How does a small protein grip a surface where greasy side chains, charges of both signs and exposed backbone sit side by side? Covering the nonpolar parts can pay, but every polar group that gives up its water needs a new partner. That is the problem posed by this site on a heme-binding protein from Thiotrichales, here facing an 82-residue minibinder. All structures and binding effects described here are computed, and none is measured in a lab.

The target sequence: MLLQKSVHLSLAFLCLMPLTASATEVLEERNIGMTLARDLASEAIMACREKGYSVSAVVVDKHGNQRVALRDDFASKFTLQIAEEKANATIMSGLKSGDFRAQRGDIRPELNHVEGILMMVGGLPIISGGSRIGAIGVSGAPGGEKDEACAQVALDKLEDRLGF

The starting binder: GVEEVFKKFDLTDEQKEAVKEIAEFLDKALAGDAEEGVKKMKELAKLLSPDVLEAFFEGEMKKSSQPGQVEIFYYIVQKSVN

Each round edits the best binder so far, called the template, and is compared with it.

## Round 1: Y75K

The binder's Tyr75 hydrogen-bonds to the target's Gln81 and Glu85 and rests against Ile82, Glu85 and Leu118. Can lysine take its place?

Y75K is expected to hurt, and the template stays. The variant cannot be placed reliably on the target. Lysine might pair with Glu85, but this starting interface may be unable to spare the ring's packing.

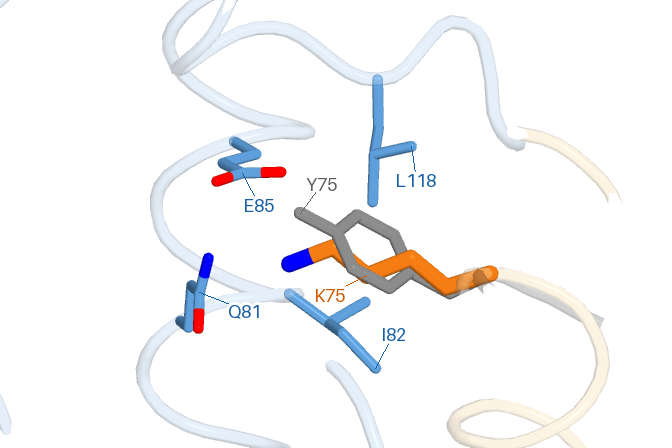
Y75K near target Gln81, Ile82, Glu85 and Leu118, with the old side chain gray, the new one orange and target residues blue. These views use one predicted model apiece and draw its polar contacts as dashes; the text goes by what most predictions agree on, which may be fewer bonds.

## Round 2: E71K

Binder Glu71 forms a salt bridge with target Lys86, hydrogen-bonds to Ser139 and the Gly140 backbone, and touches Met120, but it also sits near the negative Asp147. What does reversing its charge do?

Predicted affinity decreases with E71K, and no dependable binding arrangement emerges. Facing Lys86 with another positive charge, while losing the hydrogen-bond acceptors, probably outweighs any relief near Asp147.

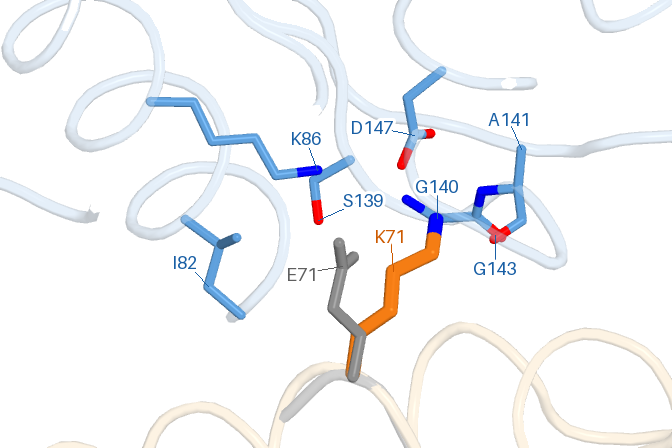
E71K laid onto the template's pose, near target Lys86, Ser139, Gly140 and Asp147.

## Round 3: M61Q

Met61, in the binder's fourth helix, lies against target Gly143. Would polar glutamine suit this loop?

M61Q leaves predicted affinity about level and is not kept. Gln61 hydrogen-bonds to the backbone of target Ala141 and touches Pro142. Elsewhere, binder Glu54 gains a salt bridge to target Arg108, while binder Glu58 loses its bond to the target's Gly144 backbone. The changes may simply cancel.

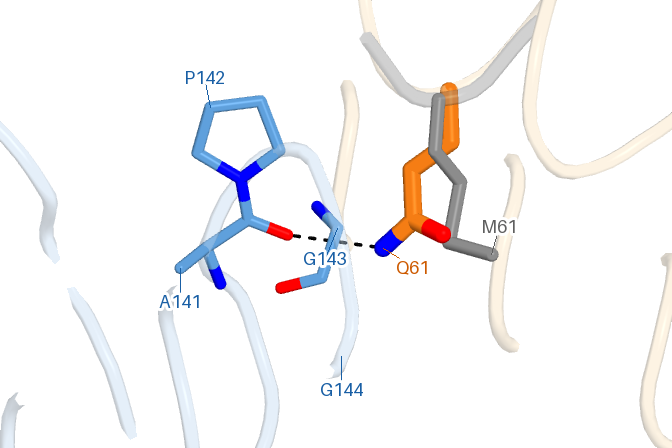
M61Q beside the target loop from Ala141 to Gly144.

## Round 4: Q78V

In the fifth helix, binder Gln78 meets target Asn112 through packing and a backbone hydrogen bond. How does a short, nonpolar valine compare?

Q78V underperforms in silico. Its position on the target is uncertain, so contacts cannot explain the loss, although valine may lack the necessary reach.

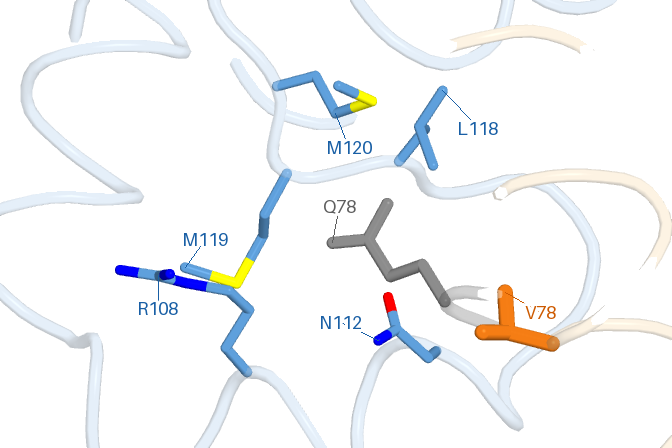
Q78V with target Arg108, Asn112 and Met120.

## Round 5: Q78R

Binder Gln78 therefore remains against target Asn112. What about a long, charged arginine there?

The calculation disfavors Q78R too, again without settling on a trustworthy complex. One plausible cost is the added positive charge near target Arg108.

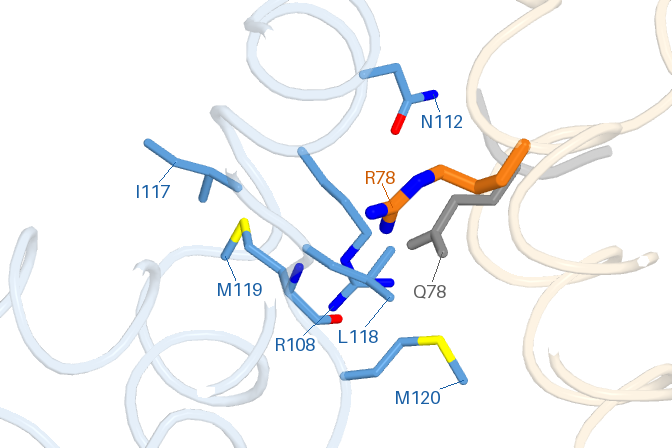
Q78R with target Arg108, Asn112, Ile117 and Met120.

## Round 6: P50L

Pro50, early in the binder's fourth helix, leans on target Arg108. What happens when it becomes leucine?

P50L is expected to enhance affinity greatly, and it becomes the template. Leu50 keeps the Arg108 contact and also reaches target Pro109. The longer hydrocarbon likely covers more of the nonpolar surface offered by the arginine's stem and the proline ring. The gain comes despite losses elsewhere, including hydrogen bonds to the target backbone at Val114 and Gly144.

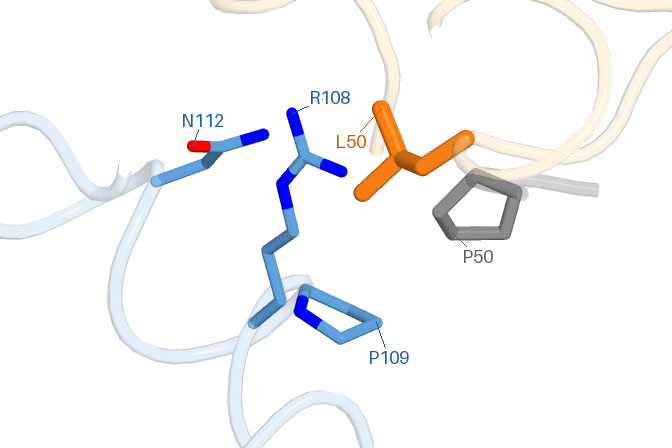
P50L beside target Arg108, Pro109 and Asn112.

## Round 7: E71Y and Q78R

Binder Glu71 retains its polar links to target Lys86, Ser139 and Gly140, and binder Gln78 its backbone bond with target Asn112. How do tyrosine and arginine fare in their places?

Predicted affinity falls sharply with E71Y and Q78R, and no credible bound structure results. Losing the carboxylate's partners is a likely cause, but Q78R was already disfavored alone, so the blame cannot be apportioned.

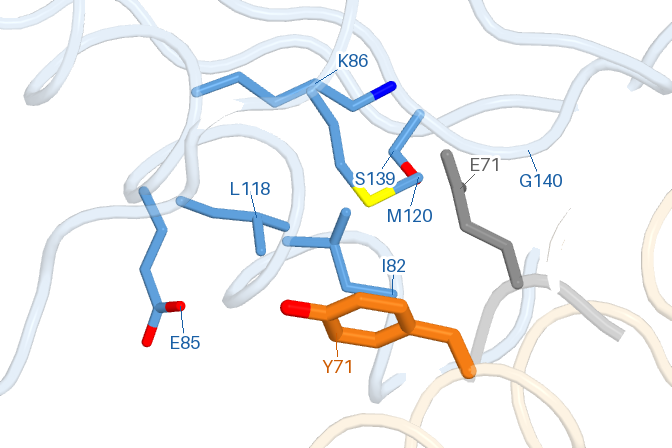
E71Y among target Ile82, Lys86, Met120 and Ser139.

## Round 8: I72Y

Ile72, in the binder's fifth helix, contacts target Phe78. Is there room for an aromatic ring?

I72Y outperforms the template in silico and is carried forward with P50L. Tyr72 lies against both Phe78 and Ile82 of the target, suggesting that a broad ring covers this hydrophobic helix face more fully. Binder Gln78 also regains its packing with target Asn112, and binder Val81 adds a backbone hydrogen bond with target His113.

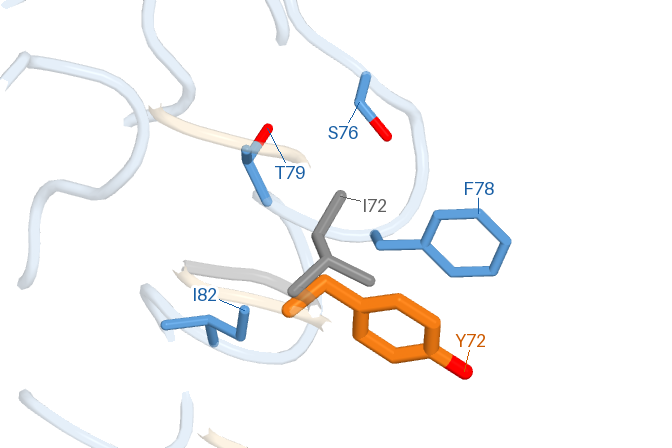
I72Y with target Ser76, Phe78, Thr79 and Ile82.

## Round 9: Q69L

Nearby, binder Gln69 only grazes target Ser76 and Phe78. Does a leucine here make a difference?

The calculation sees little change, so Q69L is set aside. Leu69 does settle against Phe78, but that may add little when binder Tyr72 already touches the same ring.

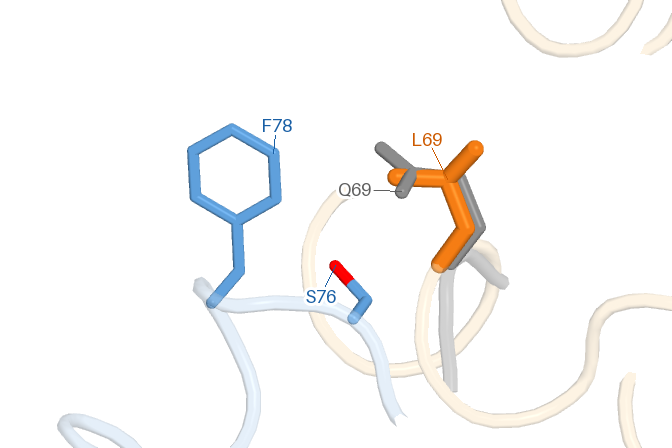
Q69L next to target Ser76 and Phe78.

## Round 10: G68E

Gly68, also in the binder's fifth helix, makes faint contact with target Thr79 and Gly140. What if it grows a glutamate side chain?

G68E is expected to hurt badly. Glu68 presses against both target residues, and binder Gln78 loses its packing with target Asn112. Glycine probably lets the helix approach closely, whereas glutamate puts bulk and an unpaired charge into a tight space.

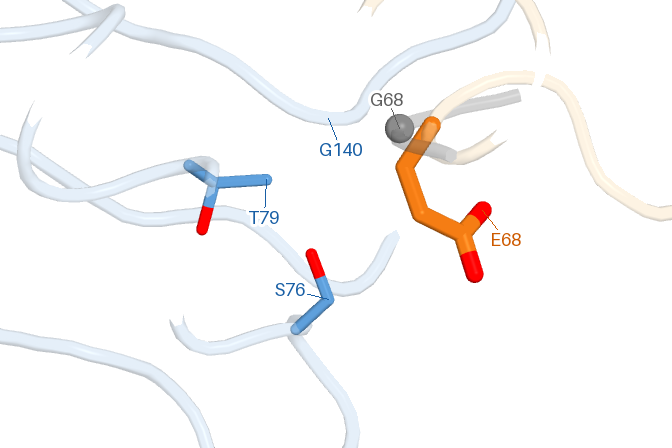
G68E with target Ser76, Thr79 and Gly140.

## Round 11: E71Y and Y75K

Binder Glu71 bonds to target Lys86 and Ser139, while binder Tyr75 engages target Gln81, Ile82, Glu85 and Leu118. Can the ring move to position 71, with lysine at 75?

Together, E71Y and Y75K are strongly disfavored by the calculation. The docking is too uncertain to read contacts from. Neither edit is isolated here, though every variant so far that removes Glu71 has lost ground.

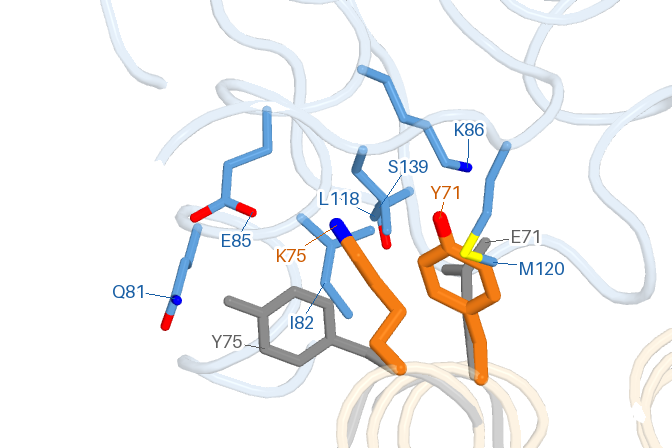
E71Y and Y75K laid onto the template's pose, near target Gln81, Glu85, Lys86 and Ser139.

## Round 12: D51E and Y75K

Binder Asp51, in the fourth helix, now just brushes target Arg108, and binder Tyr75 still bonds to target Gln81 and Glu85. What comes of pairing D51E with Y75K?

Predicted affinity holds about steady, and the template is unchanged. Glu51 finds no lasting partner on the target. Lys75 forms a salt bridge with Glu85, hydrogen-bonds to Gln81 and touches target Leu118. Lysine can thus fit here, despite round 1. Perhaps Leu50 and Tyr72 now steady the interface, though a contribution from D51E cannot be excluded.

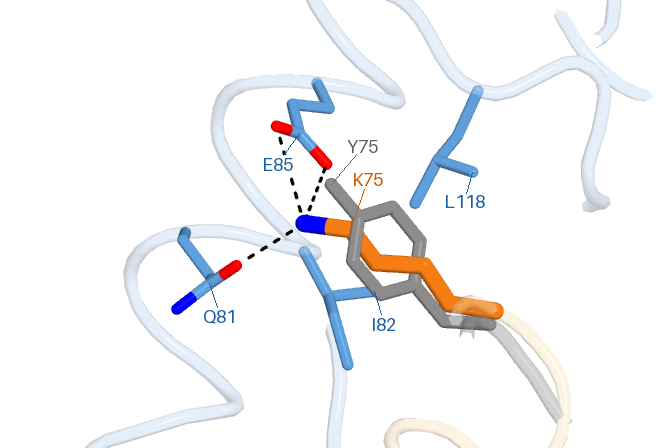
Y75K with target Gln81, Ile82, Glu85 and Leu118.

## Round 13: Q78I

In this template, binder Gln78 both hydrogen-bonds to target Asn112 and rests against it. How does nonpolar isoleucine do?

Q78I is roughly neutral in silico and is not adopted. Ile78 keeps the packing without the hydrogen bond, while binder Gln69 gains a bond to target Ser76. Isoleucine's extra carbon might explain why it is tolerated where valine was not, but the template has also changed since then.

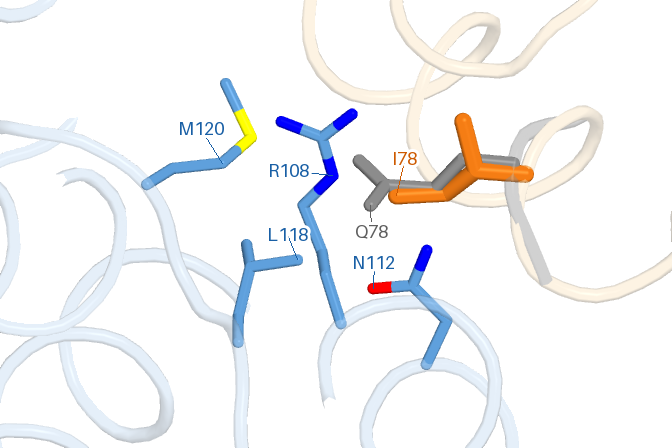
Q78I near target Arg108, Asn112, Leu118 and Met120.

## Round 14: E54D and K62E

On the fourth helix, binder Glu54 forms salt bridges with target Arg101 and Arg108, and binder Lys62 skims target Pro142 and Glu145. What follows from shortening the first and reversing the charge of the second?

The combination of E54D and K62E is expected to help, and both join the template. Asp54 keeps both salt bridges, while Glu62 lightly touches target Pro142 and Lys146. Binder Tyr74 and Gln78 gain hydrogen bonds to target Arg101 and Arg108, respectively, although some contacts disappear, including binder Tyr75's bond to target Glu85.

The shorter acid may draw the arginines toward the binder, and Glu62 may benefit from the positive Lys146. Neither edit is tried alone, so the credit belongs to the pair.

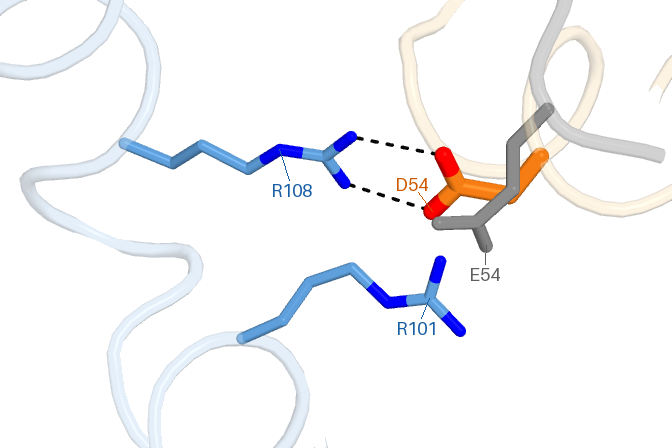
E54D with target Arg101 and Arg108.

## Round 15: Q78I revisited

Binder Gln78 now hydrogen-bonds to target Arg108, touches Met120 and has a backbone bond with Asn112. Does isoleucine behave differently in this setting?

Q78I again makes no clear difference to predicted affinity, so glutamine stays. Ile78 preserves the Asn112 and Met120 contacts but cannot make the side-chain bond to Arg108. Hydrogen bonds gained elsewhere, to target Glu85 and His113, may compensate.

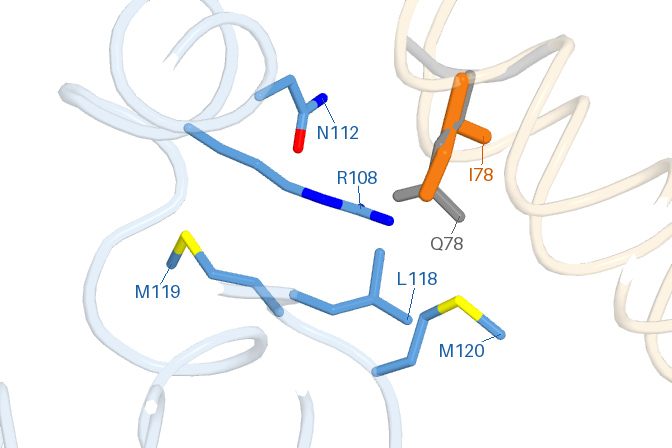
Q78I among target Arg108, Asn112, Met119 and Met120.

## What this target wants

The best design is the template from round 14, carrying P50L, E54D, K62E and I72Y. It far outperforms the starting binder in silico, and its interface is predicted with confidence.

Its sequence: GVEEVFKKFDLTDEQKEAVKEIAEFLDKALAGDAEEGVKKMKELAKLLSLDVLDAFFEGEMEKSSQPGQVEYFYYIVQKSVN

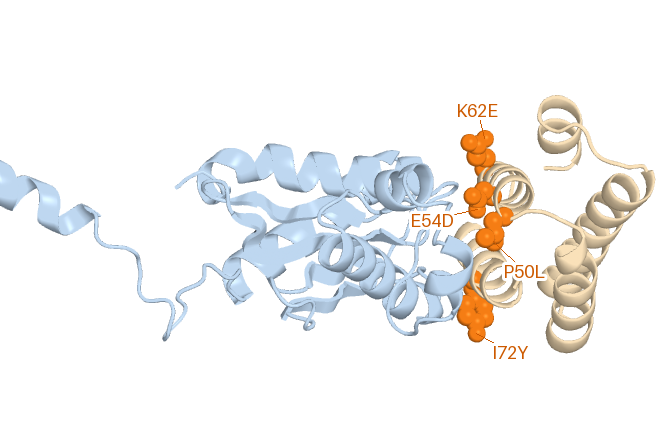
The final complex, with the target pale blue, the binder pale orange and side chains that differ from the start as orange spheres.

The predictions favor a binder that combines nonpolar cover with matched charges along its fourth and fifth helices. The clearest single gains come from leucine at binder position 50, over target Arg108 and Pro109, and tyrosine at 72, over target Phe78 and Ile82. Glutamate is favored at 71, facing target Lys86 and Ser139. So is aspartate at 54, facing target Arg101 and Arg108, when accompanied by glutamate at 62.

Position 75 appears to suit a side chain that can both bond to target Gln81 and touch Leu118, with tyrosine more dependable than lysine. Position 78 accepts glutamine or, in the later templates, isoleucine. Binder Pro67 and Tyr74 add packing, and binder Lys79 bonds to the target backbone at Asn112, Val114 and Ile117, but no edit tests their importance.

The predictions argue against replacing binder Glu71, putting glutamate in place of Gly68, or using valine or arginine at 78. They also show that an added contact need not be an improvement: the new side chain has to suit the space and the charges around it.